How can a small helical protein grip a surface where greasy and charged groups lie side by side? The target, a four helix bundle protein from the Bacteroidota/Chlorobiota group, presents aromatic and aliphatic side chains among carboxylates. A binder has to cover the nonpolar surface without stranding polar groups away from water or a partner.

The target sequence is: MTDRGSVESYRDLEVWQRGIVLVERVYAVTDDFPDREQYELTSQLRRAVVAIPSNIAEGWGYSSRDQYVYYLEQARSSLLEVETQIIIAERLSYVTEETRDELLEQTTVESKMLLSLMRSLQS

The starting design, a 64-residue minibinder, is: DKIEKLEFQLNSAKELLAFVEGWYEKFKAGPNGDQPAVNEAFRKMIEKYKARIAELEKQLAEAA

Predicted starting complex, target first:
């Protein structure tokens, strides 16, 4: 048993699973980006989105609530990077406004869930 | 070209599989790492990526 408690584990999983869904969506969307972006925007966006579940998973290795919260905050920071890059991709016409809005809704939900989890750990 | 795009997609699927397998190992090592529903979710995800890799390999062989 950790200082985080067993009730937190279903929130941990849900937050992480939504991060994975977002990773899968970004990989599917960037599959269609122009080849010239392979080592530029495609690579940058994929690295940023993978950091979300990676930071959440890194936090699982710590028994300290403060250390876990630190990694959850890093995951939120990666979400902001992803949001910016999704906006750029739409401005370059690599994704439609509809796809942009769908992705940003997913990043907004993930951000709110991360905040909720962090608050529960600090209470 | 088609072969190059298929090779890119195959590499992408292999990257995702490697990430999922690594995250699964971290989950199992953590304080709540023995939950049947979570294990099943990871298993299904790994199976999905393996199936995608197999399909892309088949398409690549057919394009060669």
């Amino acid at each position: 048993m950790t200082d985080r408690g067993s009730v937190e584990s279903y929130r941990d999983l849900e937050v992480w699973q939504r991060g994975i869904v977002l990773v899968e969506r970004v990989y599917a969307v960037t599959d269609d980006f122009p080849d010239r972006e392979q080592y530029e925007l495609t690579s940058q966006l994929r690295r940023a989105v993978v950091a979300i579940p990676s930071n959440i998973a890194e936090g699982w290795g710590y028994s300290s609530r403060d250390q876990y919260v630190y990694y959850l905050e890093q995951a939120r920071s990666s979400l902001l990077e992803v949001e910016t890059q999704i906006i750029i991709a739409e401005r370059l016409s690599y994704v439609t406004e509809e796809t942009r809005d769908e992705l940003l809704e997913q990043t907004t939900v993930e951000s709110k869930m991360l905040l909720s989890l962090m608050r529960s750990l600090q209470s | 070209d088609k072969i190059e795009k298929l090779e890119f997609q195959l590499n992408s699927a292999k990257e995702l599989l490697a990430f999922v397998e690594g995250w699964y190992e971290k989950f199992k090592a953590g304080p709540n790492g023995d939950q049947p529903a979570v294990n099943e979710a990871f298993r299904k995800m790994i199976e999905k990526y393996k199936a995608r890799i197999a399909e892309l390999e088949k398409q690549l062989a057919e394009a060669a």

All structures and binding changes here are computed, and none is confirmed by measurement. Each mutant is compared with the baseline, the best design up to that point.

## F42Y

Is the F42Y mutant predicted to be a poorer binder than the baseline? Yes, a far poorer one. F42, on the binder's second helix, rests against target W16, whereas the tyrosine mutant has no reliable bound structure. The added hydroxyl may be costly to bury there.

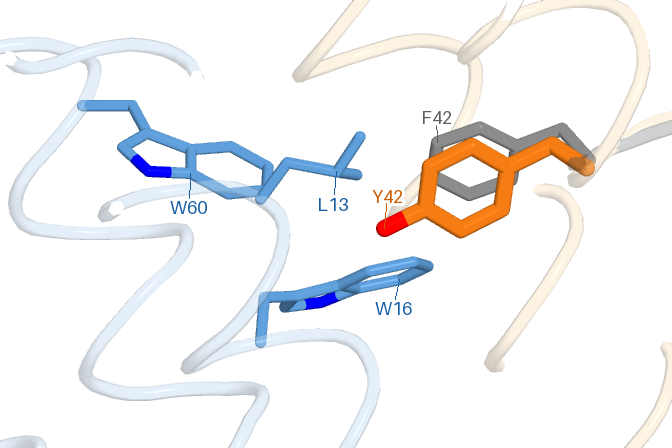
F42Y laid onto the earlier design's pose, with the old side chain gray, the new one orange, and target L13, W16 and W60 blue. Here and below, any dashes link polar atoms that lie close in one sampled model; the description keeps to bonds found in a majority of the models.

## M45L

In predicted binding, is M45L an improvement or a regression? A large improvement. On the second helix, leucine meets the same target residues as methionine, W16 and I20, and may fit them with less loss of flexibility. Elsewhere, binder Q9 gains a hydrogen bond to target D31, and binder W23 reaches target A57. M45L joins the baseline.

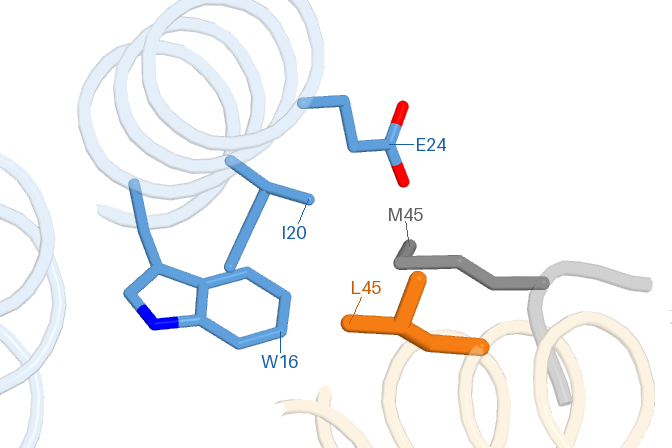
M45L beside target W16, I20 and E24.

## E4K

For modelled binding, is E4K an upgrade or a downgrade? A steep downgrade. E4, early in the binder's first helix, has no lasting contact with the target, and the mutant cannot be placed with any certainty. The contacts do not explain the loss.

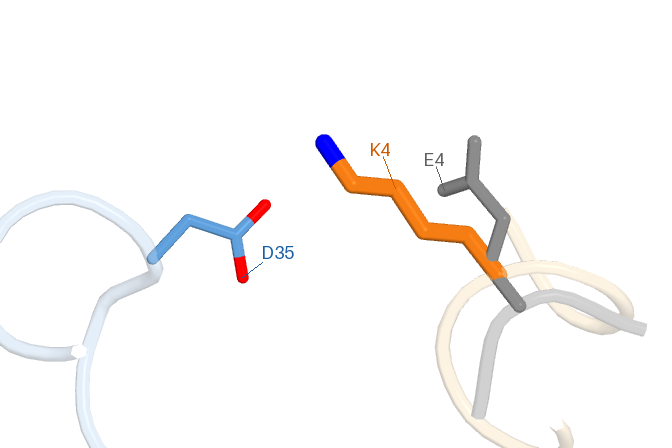
E4K beside target D35.

## L16F

Is L16F expected to bind more poorly than the baseline? Yes, much more poorly. L16, on the binder's first helix, lies against target Y27, and with phenylalanine no dependable complex emerges. The rigid ring is plausibly too bulky for this space.

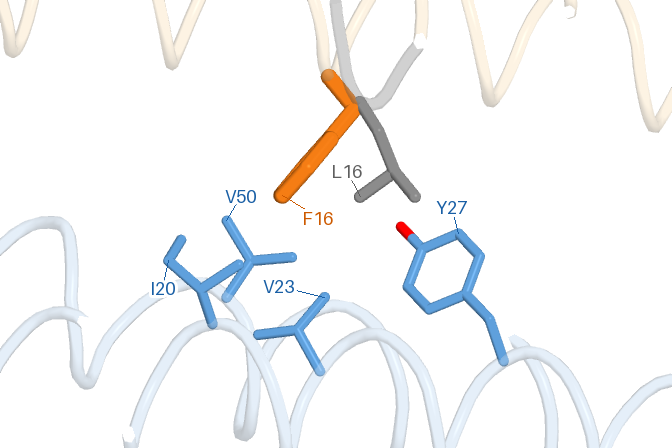
L16F among target I20, V23, Y27 and V50.

## V38K

In computed binding, is V38K an improvement or a regression? An improvement. V38, on the binder's second helix, only grazes target W60. Lysine lies against that ring and forms a salt bridge with target D12, so both its hydrocarbon stem and its charged tip appear useful. The baseline now carries M45L and V38K.

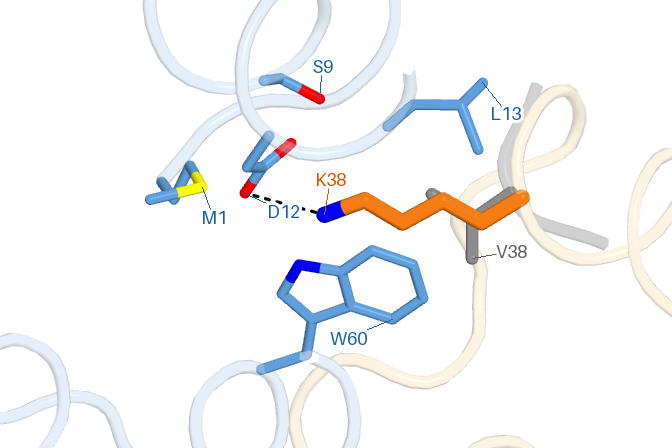
V38K with target D12, L13 and W60.

## W23F

For predicted binding, is W23F an upgrade or a downgrade? A large downgrade. W23, on the binder's first helix, covers target V50, P53 and S54 and hydrogen bonds to S54. Phenylalanine, smaller and without a ring NH, keeps only the packing against S54. A new hydrogen bond from binder N32 to the backbone of target Y62 apparently cannot compensate.

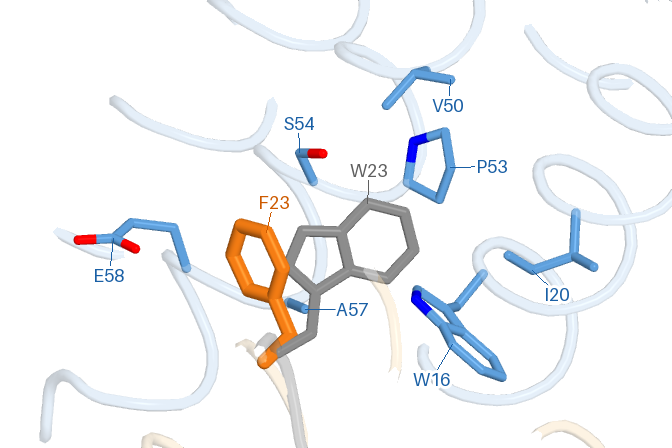
W23F with target V50, P53 and S54.

## Q35M

Is Q35M modelled as a poorer binder than the baseline? Yes, far poorer. At this binder loop position, glutamine and methionine both merely brush target S9, so the contacts leave the result unexplained.

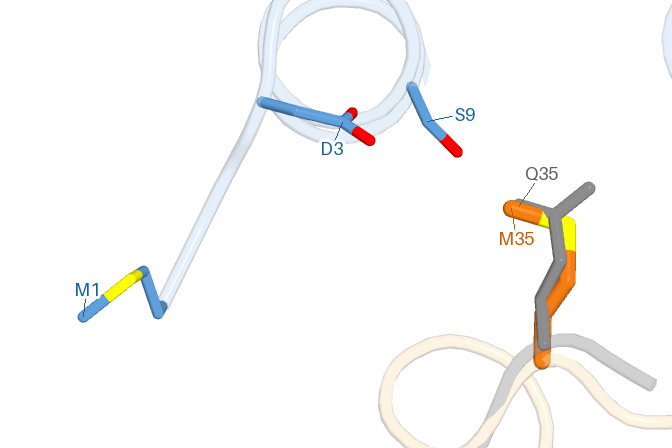
Q35M near target M1, D3 and S9.

## K38I

In expected binding, is K38I an improvement or a regression? A large regression. Isoleucine still touches target W60 and adds target L13, but it cannot form the salt bridge to D12. The extra nonpolar contact seems a poor exchange for that charge pair.

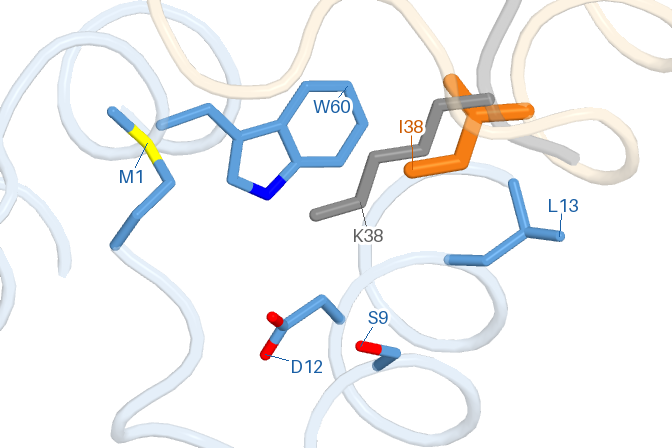
K38I with target D12, L13 and W60.

## Q35R

For computed binding, is Q35R an upgrade or a downgrade? A severe downgrade. The loop glutamine hardly reaches target S9, yet arginine leaves the binding arrangement uncertain. Since methionine also fares badly, glutamine may support the loop's shape, though the contacts do not establish this.

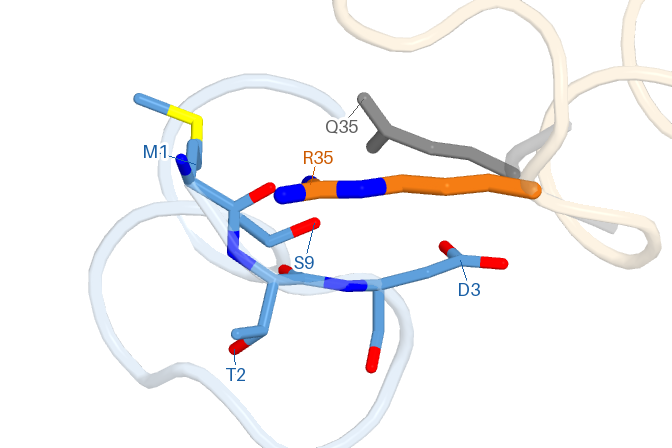
Q35R laid onto the earlier design's pose, near target M1, T2, D3 and S9.

## F19R

Is F19R predicted to be a poorer binder than the baseline? No, a roughly equivalent one. On the first helix, arginine leans on target V50 as phenylalanine does, probably through its hydrocarbon stem. Binder L16 gains contact with target V23 and binder N32 hydrogen bonds to the backbone of target Y62, while binder E15 loses its hydrogen bond to target Y27. These shifts may cancel. The baseline keeps F19.

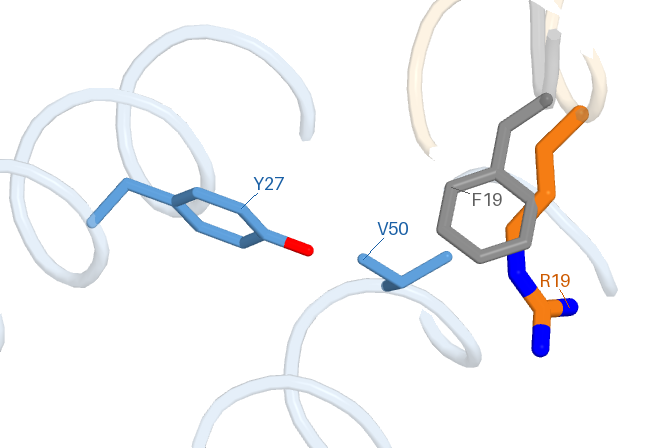
F19R beside target Y27 and V50.

## E15F

In modelled binding, is E15F an improvement or a regression? A regression. E15, on the binder's first helix, hydrogen bonds to target Y27, whereas phenylalanine only rests against it. Binder W23 also loses its hydrogen bond to target S54. The new packing seems worth less than the lost polar contacts.

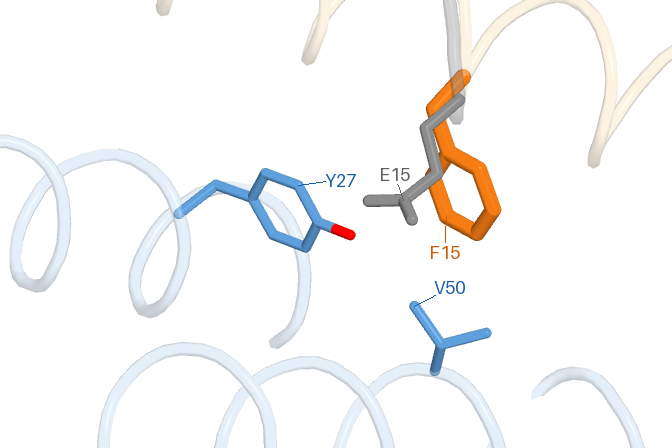
E15F beside target Y27 and V50.

## F42I

For expected binding, is F42I an upgrade or a downgrade? A downgrade. In this baseline F42 touches target W16 and W60, and isoleucine keeps both partners. Binder W23 even gains contact with target W16, and binder N32 a hydrogen bond to the backbone of target Y62. No lost contact accounts for the drop, but a flat ring may fit the tryptophans better than a branched chain.

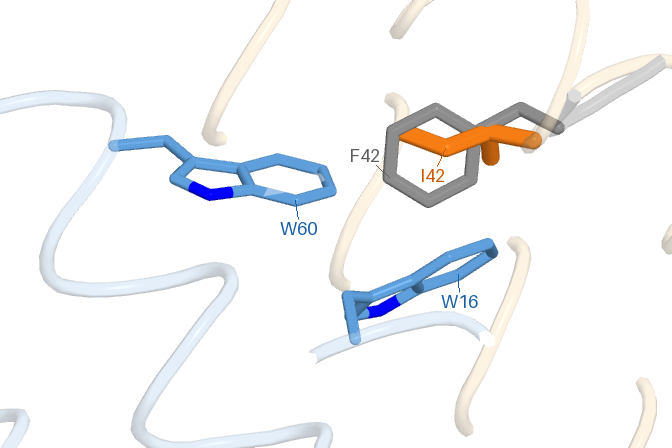
F42I with target W16 and W60.

## A41R

Is A41R computed to be a poorer binder than the baseline? Yes, by a wide margin. A41, on the binder's second helix, skims target L13, W16 and Q17, and the arginine mutant has no well-defined placement. There is probably too little room for a long, charged side chain.

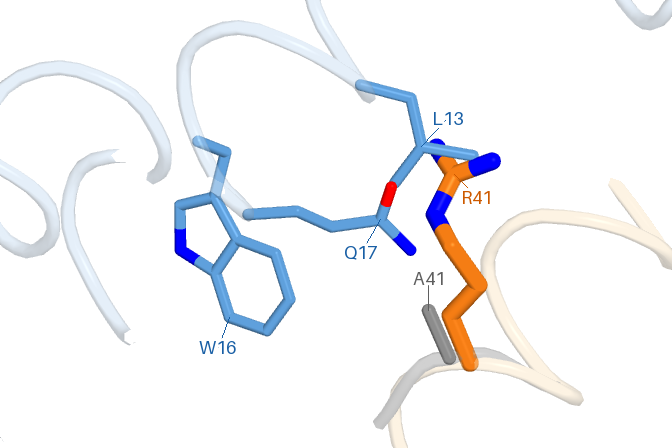
A41R laid onto the earlier design's pose, with target L13, W16 and Q17.

## W23G

In predicted binding, is W23G an improvement or a regression? A major regression. Glycine removes the ring system that covers target V50, P53 and S54, along with its hydrogen bond, and no trustworthy complex results. As with W23F, lost contact is a likely cause, and glycine may also loosen the helix.

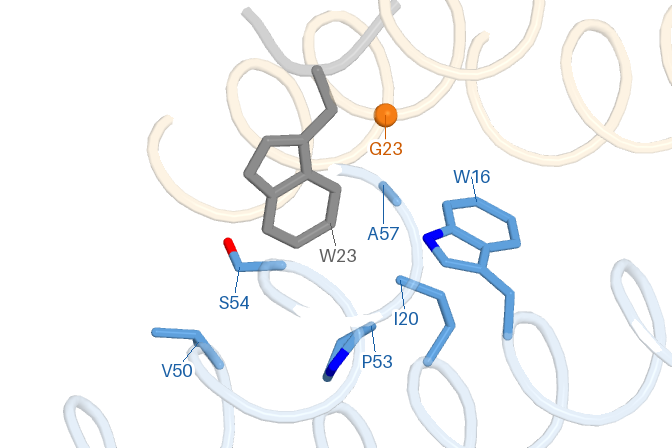
W23G with target V50, P53 and S54.

## Q9F

For modelled binding, is Q9F an upgrade or a downgrade? A sharp downgrade. Q9, on the binder's first helix, makes only light contact with target D31 in this comparison, and the mutant's position on the target is unresolved. An amide can hydrogen bond to a carboxylate, whereas a phenyl ring may simply screen it from water.

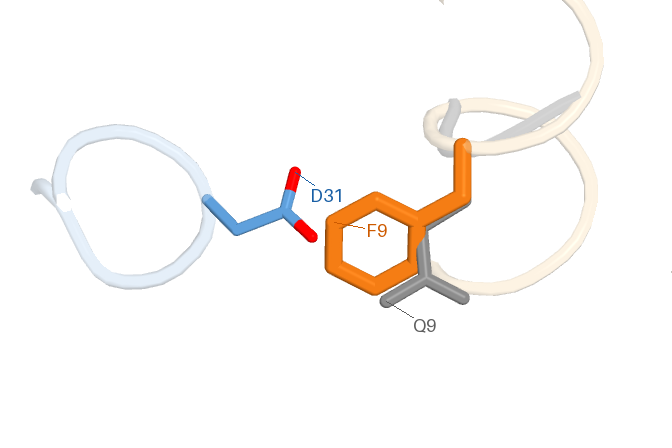
Q9F laid onto the earlier design's pose, beside target D31.

## F27L

Is F27L expected to be a poorer binder than the baseline? No, about equivalent. From the first helix, leucine preserves the contact with target W60, while binder W23 picks up target W16. Nonpolar bulk seems sufficient here without an aromatic ring. The baseline keeps F27.

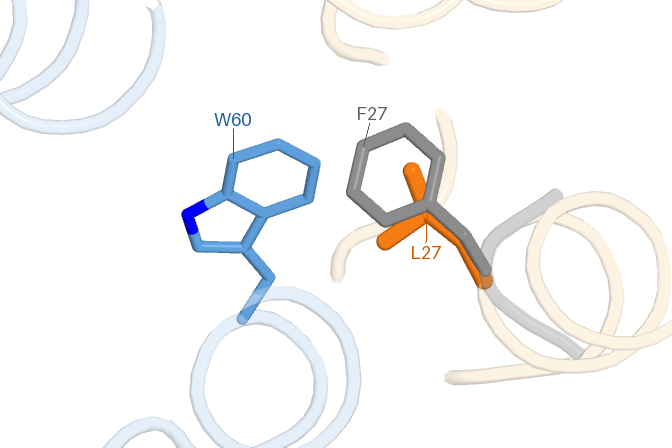
F27L beside target W60.

## K38T

In computed binding, is K38T an improvement or a regression? A large regression. Lysine pairs with target D12 and lies on target W60, but the threonine mutant yields no convincing bound structure. Like valine and isoleucine, threonine is branched and uncharged, which suggests that reach and positive charge matter here.

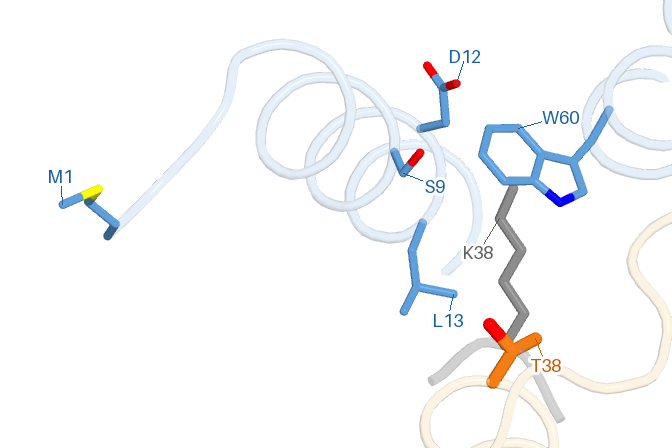
K38T with target D12, L13 and W60.

## P36N

For predicted binding, is P36N an upgrade or a downgrade? A heavy downgrade. Neither residue, at the start of the binder's second helix, touches the target consistently. Yet binder N32 loses its hydrogen bond to the backbone of target W60, and binder K38 loses its salt bridge with target D12. Proline's rigidity may hold these neighbours in place.

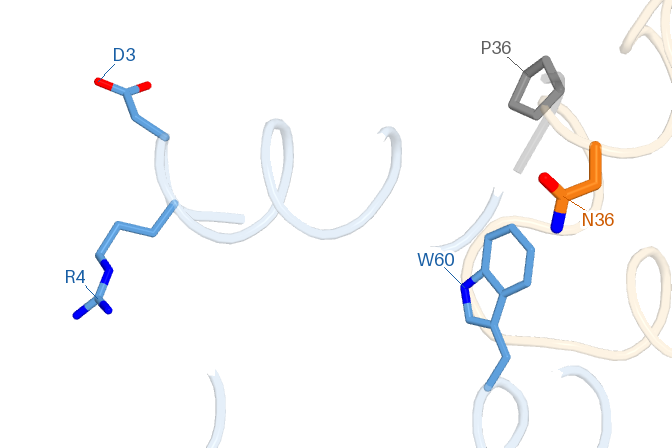
P36N with target D3, R4 and W60.

## E4K with K38 present

Is E4K predicted to be a poorer binder than the present baseline? No, a better one. Where binder E4 has no stable partner, K4 forms a salt bridge with target D35, plausibly turning like-charge repulsion into attraction. E4K joins the baseline. The earlier E4K mutant differs only in lacking V38K, so the benefit may depend on that distant anchor, or the reversal may reflect variability in the predictions.

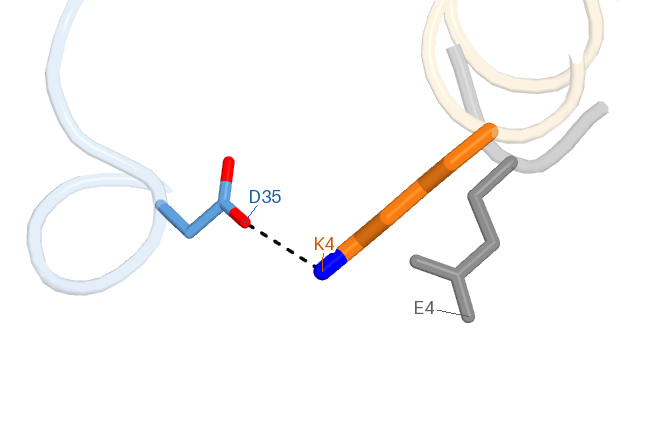
E4K beside target D35.

## What this target wants from a binder

The best design carries E4K, V38K and M45L. It is predicted to bind far better than the start, with a well-defined modelled interface.

Its sequence is: DKIKKLEFQLNSAKELLAFVEGWYEKFKAGPNGDQPAKNEAFRKLIEKYKARIAELEKQLAEAA

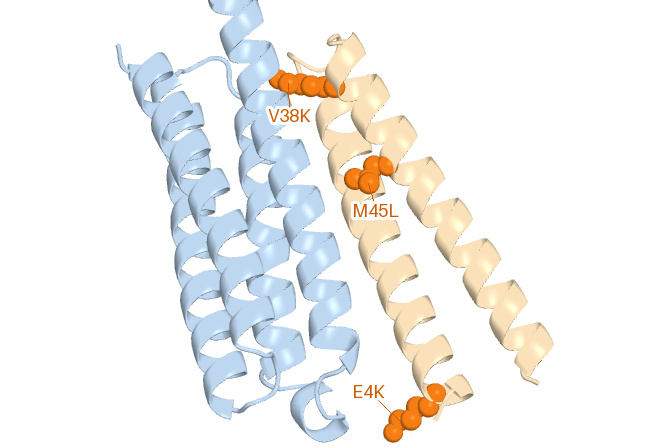
The whole final complex, with the target pale blue, the binder pale orange and the side chains that differ from the start as orange spheres.

The predictions favor a closely fitted nonpolar centre. Binder W23 supplies both a broad surface and a hydrogen bond at target S54. Phenylalanine at binder position 42 suits target W16 and W60, leucine at 45 suits W16 and I20, and leucine at 16 suits Y27. Binder positions 19 and 27 are more forgiving, accepting arginine and leucine respectively.

Around that centre, they favor complementary polar groups: lysines at binder positions 38 and 4 for target D12 and D35, glutamate at 15 for target Y27, and glutamine at 9 for target D31. The gain from K4 appears only alongside K38. Binder K5, K26 and K48 pair with target D32, E58 and E24, and binder F8, S12 and Y49 add further contacts, though no mutation tests these positions.

The predictions disfavor extra bulk at binder positions 16 and 41, a smaller residue at 23, a hydroxyl or branched chain at 42, uncharged branched residues at 38, and phenylalanine at 9 or 15. They also favor keeping binder Q35 and P36, which seem to matter despite having little contact with the target.